The target is a GIY-YIG domain-containing protein.

Target sequence: MRCPLAKLDSGSYQLVIKLADKRRIKVGRLGSFVFPAGYYVYTGSAKRGLEARIARHLRRDKKLRWHIDYLLQFATVVEVNRYPNKVECELNKILSRQGGKVIVERFGSSDCMCETHLLYIGGSQANILHQ

Starting minibinder sequence: MSELERKADELAERVFGDFRGDSSEAQRRAREIAELARELGLDPLDVAAYLSARAEADARSEERKKREFLYGFGDILAQEEGLEN

This is the structural model for those sequences.
Amino acid sequence: MRCPLAKLDSGSYQLVIKLADKRRIKVGRLGSFVFPAGYYVYTGSAKRGLEARIARHLRRDKKLRWHIDYLLQFATVVEVNRYPNKVECELNKILSRQGGKVIVERFGSSDCMCETHLLYIGGSQANILHQ
Amino acid sequence: MSELERKADELAERVFGDFRGDSSEAQRRAREIAELARELGLDPLDVAAYLSARAEADARSEERKKREFLYGFGDILAQEEGLEN
Repeated sequence: MRCPLAKLDSGSYQLVIKLADKRRIKVGRLGSFVFPAGYYVYTGSAKRGLEARIARHLRRDKKLRWHIDYLLQFATVVEVNRYPNKVECELNKILSRQGGKVIVERFGSSDCMCETHLLYIGGSQANILHQ
Repeated sequence: MSELERKADELAERVFGDFRGDSSEAQRRAREIAELARELGLDPLDVAAYLSARAEADARSEERKKREFLYGFGDILAQEEGLEN
């Protein structure tokens, strides 16, 4: 062994996303929502292929499959944080307690009990508390 | 090293050995590896995840080439997880 690649390539992550201008965006079959300008945090996880998952998020030319793909047509990932030993719903709860706001209920949360995996944190990136 | 990892490395050398980072080729070659993995009785998603992790760990790879390689497998893994409604 040298690198336990399968183990290191799993875990939770957060994307810090900037939307430059207020915009109405259709999110799959959830509906259309007005997204205020500013910063968002998306929390996800991967059992395998974490880096490939993140690389796909960063690519603009892709088929729309996930709710996050619809937002990323118009917004930019400005930071990626990896949490190999954290559960995604716990990360999301911490952000919500710190003032993150729900714009779209059930965004990216079909596989868990979280209300949403996307939280709006306001017009300043300084509101982001790294975990 | 597991049998999956050894065979995945062999497939990657065969299919990606002459890869130059063209994005249209990355997706096609990733699909080819997935098909060959099935023929060998391997889970193509496990092969994709392993090769993606190895590529990310390779500090010597050109960043554009690595990114296109990872994107090729990222699409395969996303297809397995399906659409969100």

All structures and binding changes described here are computed predictions rather than measurements.

## Step 1: A49H, L77Q, G82E

Compared with the starting design, our first template, the binder carrying A49H, L77Q and G82E shows a large loss of predicted affinity. In the template, binder Ala49 rests against target Arg48, binder Leu77 against target Gly49, and the backbone of binder Gly82 hydrogen-bonds to target Trp66. Added bulk or polarity could disturb any of these contacts, but the variant cannot be placed reliably on the target, so the cause stays open.

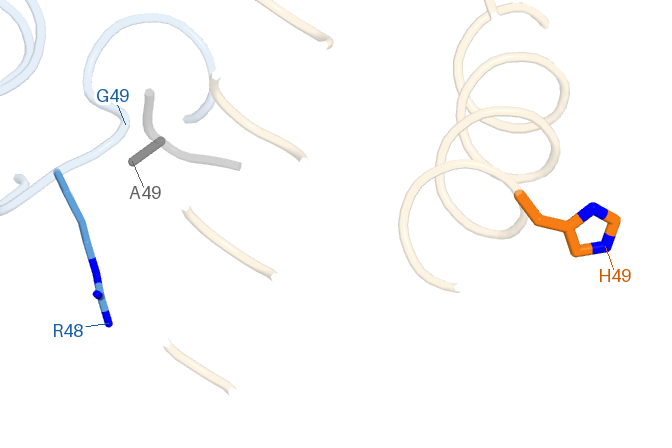
A49H overlaid on the template's pose near target Arg48 and Gly49, with the old side chain gray, the new one orange and target residues blue. These views use one predicted model apiece and draw its polar contacts as dashes; the description keeps to bonds found in a majority of the models.

## Step 2: A78R, N85W

The binder with A78R and N85W is predicted to underperform the template by a wide margin. Binder Ala78 nestles against target Arg56 and Trp66, while the binder's last residue, Asn85, only grazes the surface. No dependable complex emerges. An arginine at 78 would plausibly bring crowding and charge repulsion, though the tryptophan may share the blame.

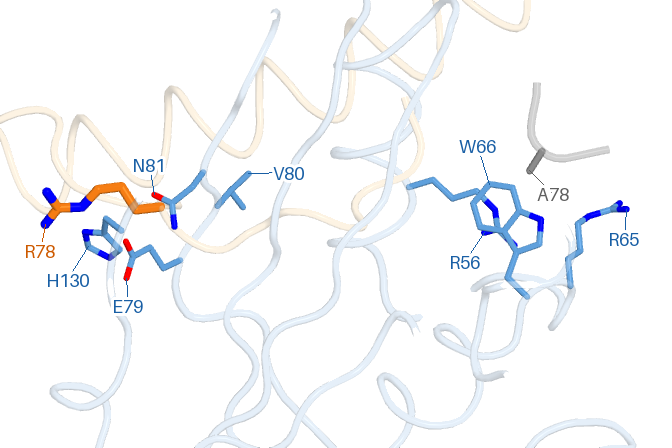
A78R overlaid on the template's pose, with target residues including Arg56, Arg65 and Trp66.

## Step 3: Y71A, G74A, L83E

Of the template and the Y71A, G74A, L83E variant, the better predicted binder is the template, by far. Binder Tyr71 lies against target Arg56 and Arg59 and hydrogen-bonds to the backbone of target Asp61. Binder Gly74 skims target Ala52 and Arg56, and binder Leu83 leans on target Arg65. The variant's placement is uncertain, but losing the aromatic ring and the leucine probably removes useful packing.

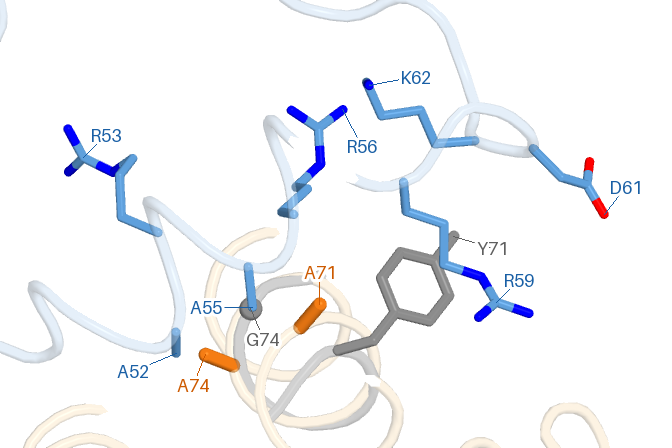
Y71A and G74A overlaid on the template's pose near target Ala52, Arg56, Arg59 and Asp61.

## Step 4: Y71L, Q79E, N85Q

Incorporating Y71L, Q79E and N85Q is expected to reduce affinity sharply. Leucine keeps binder position 71 hydrophobic, but lacks tyrosine's flat ring and hydroxyl, which suit a surface of arginines and exposed backbone. That explanation is tentative: the variant has no reliable bound structure, and it also alters the binder's terminus and its Gln79, which contacts target Arg65.

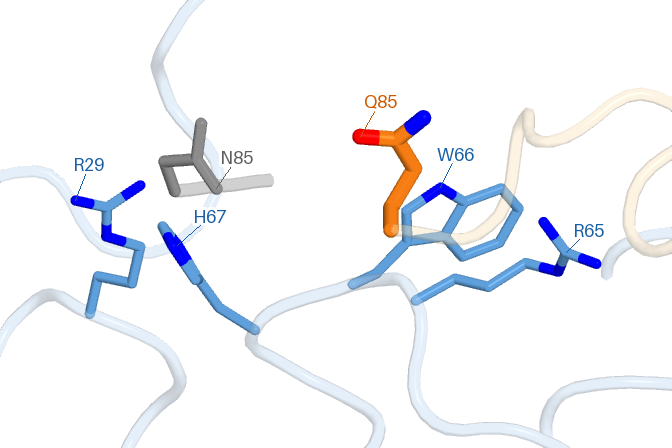
N85Q overlaid on the template's pose near target Arg29, Arg65, Trp66 and His67.

## Step 5: L45W, E56R, Q79E

The L45W, E56R, Q79E variant should, by prediction, bind the target more tightly than the template. Binder Glu56, on helix 3, sits close to the like charge of target Glu51. Arginine in its place still touches Glu51, and adds a salt bridge to target Asp9 and a hydrogen bond to the backbone of target Leu8.

On helix 4, binder Glu79 gains a salt bridge to target Arg65, whereas binder Trp45 makes less contact with target Arg48 than leucine does. Better charge matching is a reasonable explanation, although no edit is isolated. This variant becomes the template.

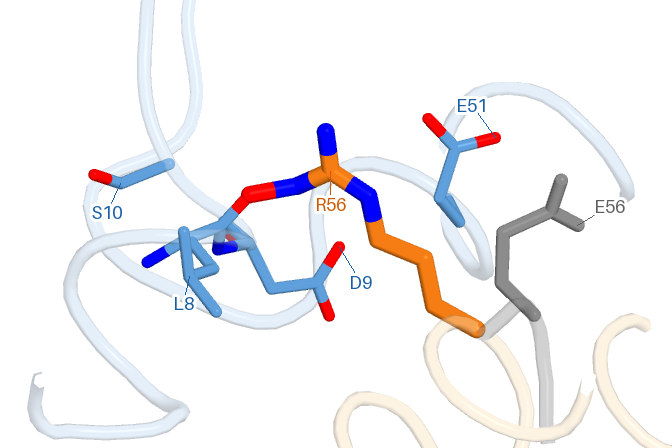
E56R with target Leu8, Asp9, Ser10 and Glu51.

## Step 6: E68D, G82E, N85Q

In the presence of E68D, G82E and N85Q, modelled binding appears greatly diminished. Binder Glu68 forms a salt bridge with target Arg59 that the shorter aspartate may struggle to keep, and binder Gly82 and Asn85 both contact target Trp66. The new contacts cannot be assigned, but G82E again accompanies a loss, suggesting that the binder's tail may need glycine's small size or flexibility.

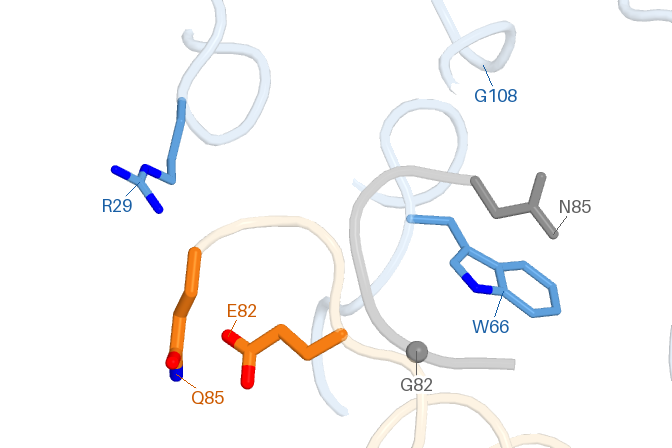
N85Q and G82E overlaid on the template's pose near target Arg29, Trp66 and Gly108.

## Step 7: L70A, A78D, E79D

Relative to the template, the binder carrying L70A, A78D and E79D shows a steep drop in computed affinity. No trustworthy pose results, and each edit has a plausible cost. Alanine at binder position 70 offers less surface to target Glu51 and Ala52, aspartate at 78 puts a charge against target Trp66, and aspartate at 79 shortens the reach to target Arg65.

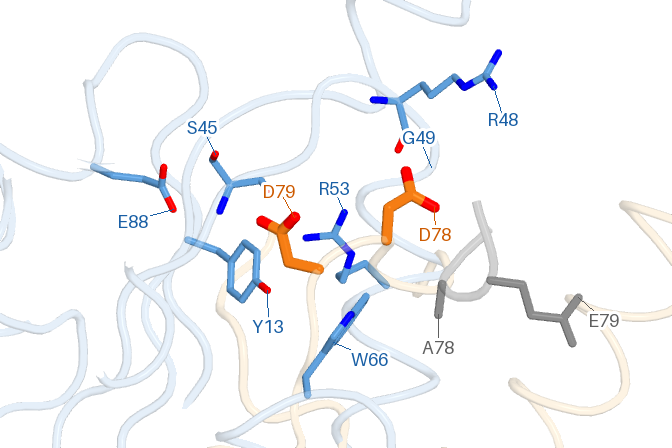
E79D and A78D overlaid on the template's pose, with target residues including Arg48, Arg53 and Trp66.

## Step 8: R56L, N85Q

The binder with R56L and N85Q is predicted to outbind the template. Binder Leu56 gives up the arginine's salt bridge and hydrogen bond but stays against target Asp9 and Glu51, so a positive charge seems unnecessary here. At binder position 85, contact with target Trp66 gives way to a hydrogen bond from the binder's backbone to target His67. Binder Glu84 also trades contact with target Arg29 for Trp66. Either edit could be responsible, and both pass into the new template.

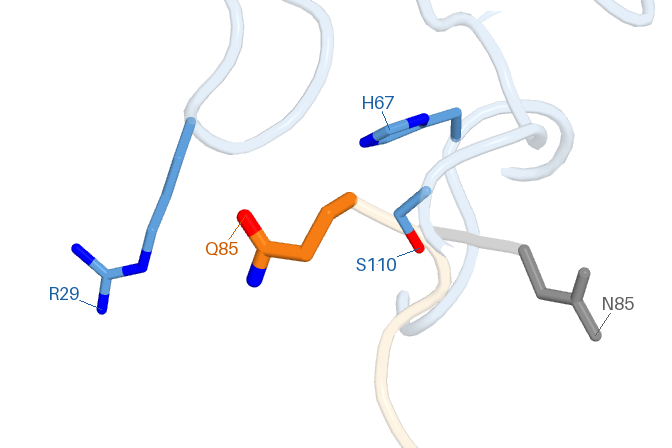
N85Q near target Arg29, His67 and Ser110, with the old binder overlaid on the new pose.

## Step 9: W45L, E79Q

Between the template and the W45L, E79Q variant, the predictions strongly prefer the template. Both edits restore starting residues. Binder position 45 only brushes target Arg48 with either side chain, and binder position 79 stays against target Arg65. The contacts do not explain the loss.

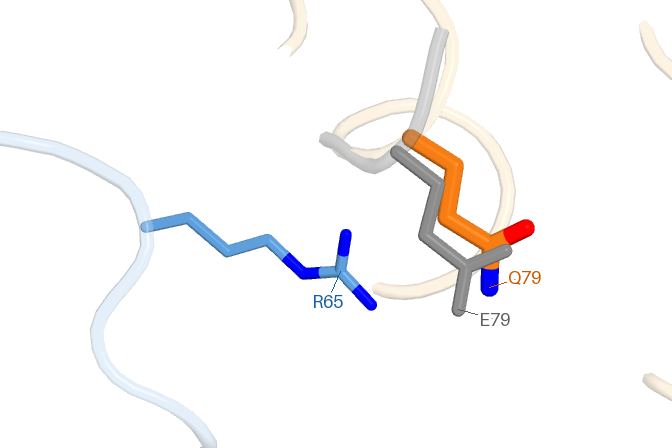
E79Q beside target Arg65.

## Step 10: L70I, E79Q, Q85N

Incorporating L70I, E79Q and Q85N is predicted to reduce affinity substantially. Binder Ile70 reaches target Glu51 as well as Ala52, and neighbouring Tyr71 gains contact with target Ala55. Binder Gln79 still meets target Arg65, and binder Asn85 makes a backbone hydrogen bond with target His67. Again, nothing in the contacts accounts for so large a drop.

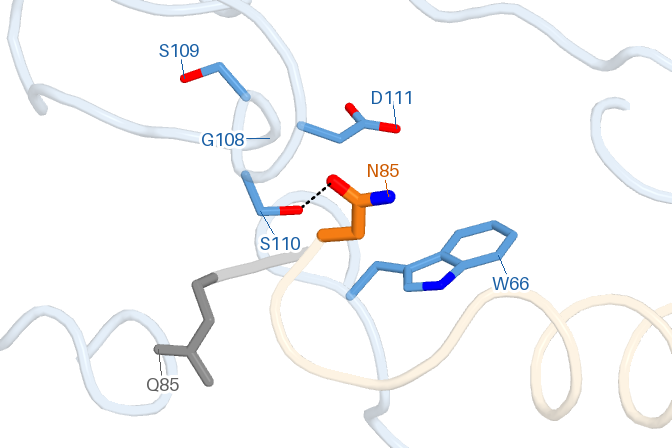
Q85N near target Trp66, Gly108, Ser110 and Asp111, with the old binder overlaid on the new pose.

## Step 11: W45L, L70I, E79Q

The W45L, L70I, E79Q variant is expected to bind more tightly than the template. Binder Ile70 again spans target Glu51 and Ala52, and binder Tyr71 gains target Ala55 while losing target Arg56 and its hydrogen bond to Asp61. Binder Leu45 and Gln79 make only glancing contacts, and binder Gln85 loses its hydrogen bond to target His67.

This variant differs from that of step 9 only by L70I, so isoleucine earns the credit in this background, perhaps because its branching fits the target helix better. Yet step 10 also contains Ile70, so the outcome depends on binder position 45, 85 or both as well. All three edits are carried forward in the new template.

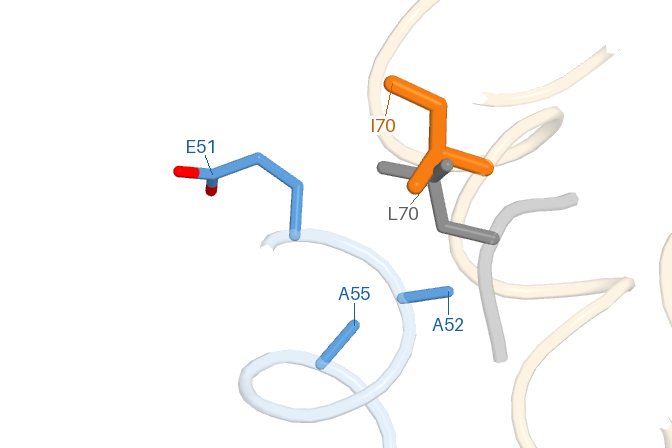
L70I with target Glu51, Ala52 and Ala55.

## Step 12: R54S, E81M

With R54S and E81M present, predicted binding appears much weaker. Binder Arg54 hardly reaches target Leu5, but binder Glu81 lies against target Arg53 and Trp66 and forms a salt bridge with that arginine. Methionine removes a like-charge pairing with target Asp111, at the price of the bridge. This may be a poor trade, though the variant's pose is unresolved and R54S could contribute.

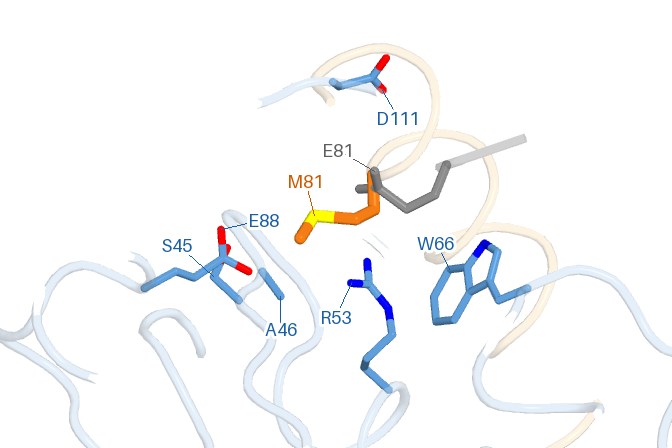
E81M with target residues including Arg53, Trp66 and Asp111.

## Step 13: L77V, E84D

Compared with the template, the binder carrying L77V and E84D shows a large loss of modelled affinity. Binder position 77 remains in light contact. Binder Asp84 keeps target Trp66 and His67 but loses the backbone-to-backbone hydrogen bond with target Arg65. Binder Glu80 also loses its salt bridge to target Arg48, and binder Glu81 its packing against target Arg53 and Trp66, although binder Leu45 gains contact with Arg48. Together, two conservative edits seem to loosen the end of helix 4 and the tail.

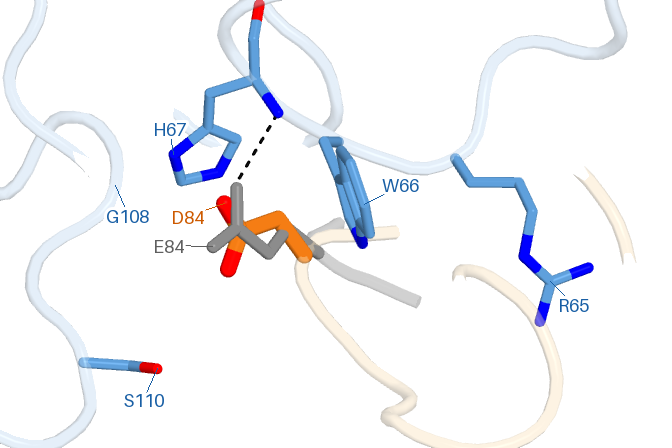
E84D with target Arg65, Trp66, His67, Gly108 and Ser110.

## Step 14: L77V, Q79Y, E84Q

The binder with L77V, Q79Y and E84Q is computed to fall far short of the template. Binder Leu77 and Gln79 are marginal contacts, whereas binder Glu84 engages the target loop from Arg65 to His67. No credible pose is obtained. Changing Glu84 is a natural suspect, but L77V accompanies it here and in step 13, so their effects cannot be separated.

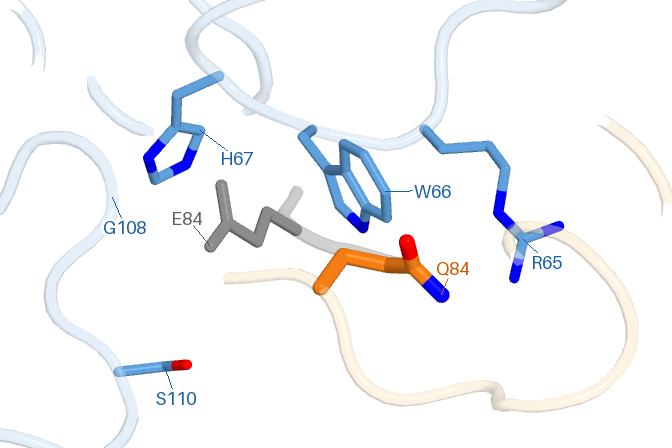
E84Q overlaid on the template's pose near target Arg65, Trp66 and His67.

## Step 15: L45Q, G74V

Of the template and the L45Q, G74V variant, the template is much the better predicted binder. Binder Leu45 skims target Arg48, and binder Gly74 faces target Ala52 and Arg56. A glycine with little contact can still matter by letting two helices approach closely. Valine may obstruct that approach, although there is no reliable complex to confirm it.

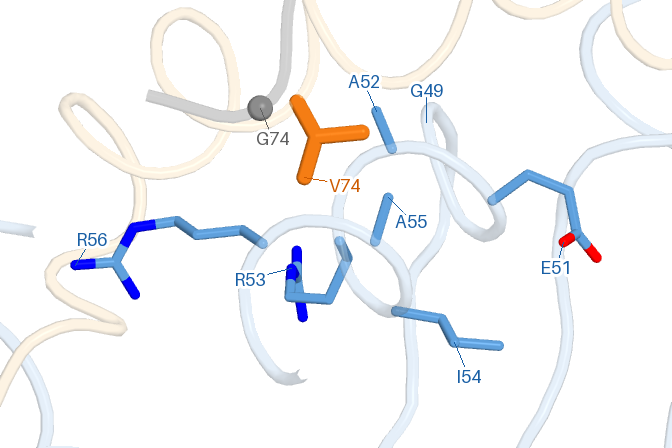
G74V overlaid on the template's pose near target Ala52, Arg53 and Arg56.

## Step 16: A53F, Y71A

Incorporating A53F and Y71A is expected to cut affinity severely. Binder Ala53 sits against target Leu5, and binder Tyr71 against target Ala55 and Arg59. The variant cannot be positioned with confidence, but one edit may overfill a close contact while the other empties one. As in steps 3 and 4, Tyr71 is removed only alongside other changes.

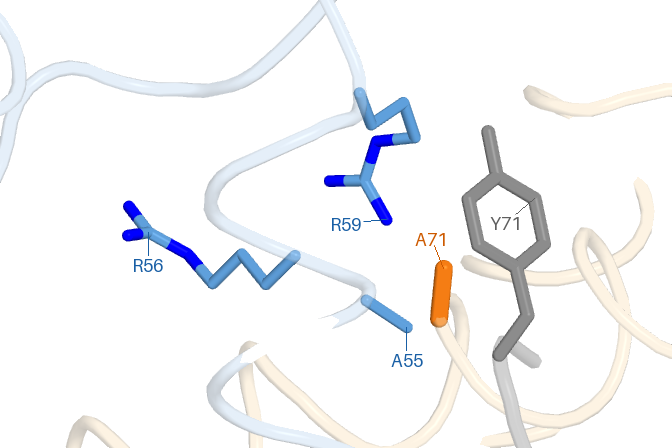
Y71A with target Ala55, Arg56 and Arg59.

## Step 17: Y50I, L83Y

The Y50I, L83Y variant should bind far less tightly than the template, according to the prediction. Binder Tyr50 covers target Leu5, and binder Leu83 lies along target Arg65. Both replacements retain hydrophobic surface, so shape may be what matters, though the variant's binding mode is uncertain.

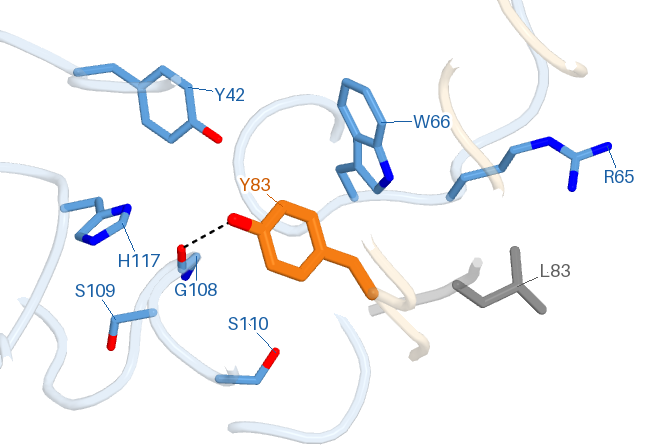
L83Y with target residues including Arg65, Trp66 and Ser110.

## Step 18: S52P, G74S, L77F

In the presence of S52P, G74S and L77F, computed binding appears heavily diminished. All three original binder residues lightly touch the area around target Ala52. Proline tends to disrupt a helix, here helix 3, and the larger side chains at 74 and 77 could hold helix 4 away from the target. Without a dependable pose, these remain possibilities.

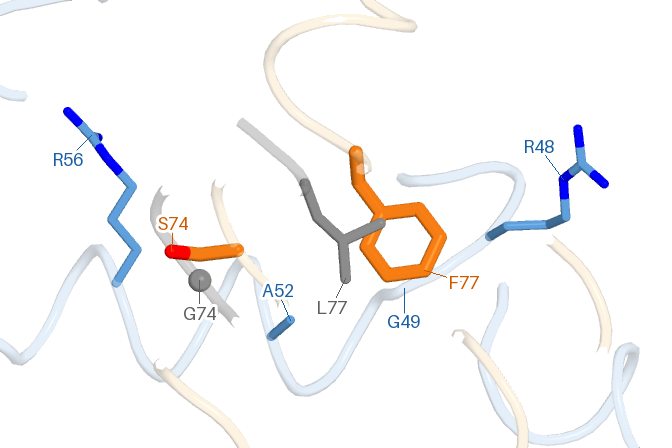
G74S and L77F with target Arg48, Gly49, Ala52 and Arg56.

## Step 19: I70F, A78I, G82F

Against the template, the binder carrying I70F, A78I and G82F shows a major loss of predicted affinity. Binder Ile70 fits against target Glu51 and Ala52, and binder Ala78 against target Arg56 and Trp66. The binder's backbone at 78 and 82 hydrogen-bonds to target Arg65 and Trp66, respectively. Every edit adds bulk at a close contact, so crowding is plausible, although no convincing complex is available to show it.

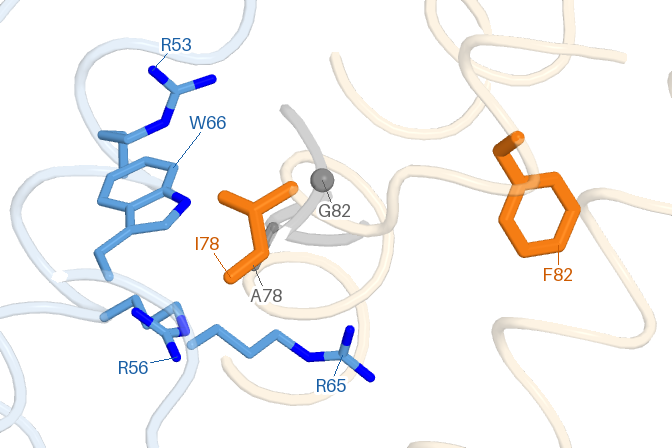
A78I and G82F with target Arg53, Arg56, Arg65 and Trp66.

## What the target asks of a binder

The best design overall is the template from step 11. It differs from the start by E56L, L70I and N85Q, is predicted to bind far better, and has a confidently modelled interface.

Final sequence: MSELERKADELAERVFGDFRGDSSEAQRRAREIAELARELGLDPLDVAAYLSARALADARSEERKKREFIYGFGDILAQEEGLEQ

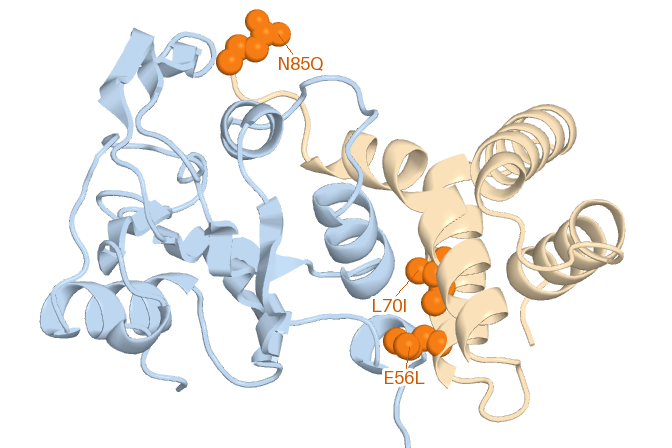
The whole final complex, with the target pale blue, the binder pale orange and side chains that differ from the start as orange spheres.

The predictions favor a binder that meets this arginine-rich surface with acidic side chains. Binder Asp46 and Glu80 pair with target Arg48, binder Asp75 with target Arg56 and Arg59, and binder Glu81 with target Arg53. The exception is the acidic patch at target Asp9 and Glu51, where the favored designs carry leucine or arginine at binder position 56 in place of glutamate.

For packing, the favored arrangement sets binder Ile70 and aromatic Tyr71 along the target stretch from Glu51 to Arg59, and binder Tyr50 and Ala53 over target Leu5. Binder positions 49, 74 and 78 stay small. In the tail, binder Gly82, Leu83 and Glu84 hold the target loop from Arg65 to His67 through packing and backbone hydrogen bonds, while binder Gln85 meets target Arg29.

The predictions disfavor designs that enlarge the interface glycines and alanines, remove the ring at binder position 71, replace binder Leu77, Glu81 or Glu84, or put proline in helix 3. Because these edits come in groups, each warning is an inference, and even a conservative swap is best judged in the sequence that will carry it.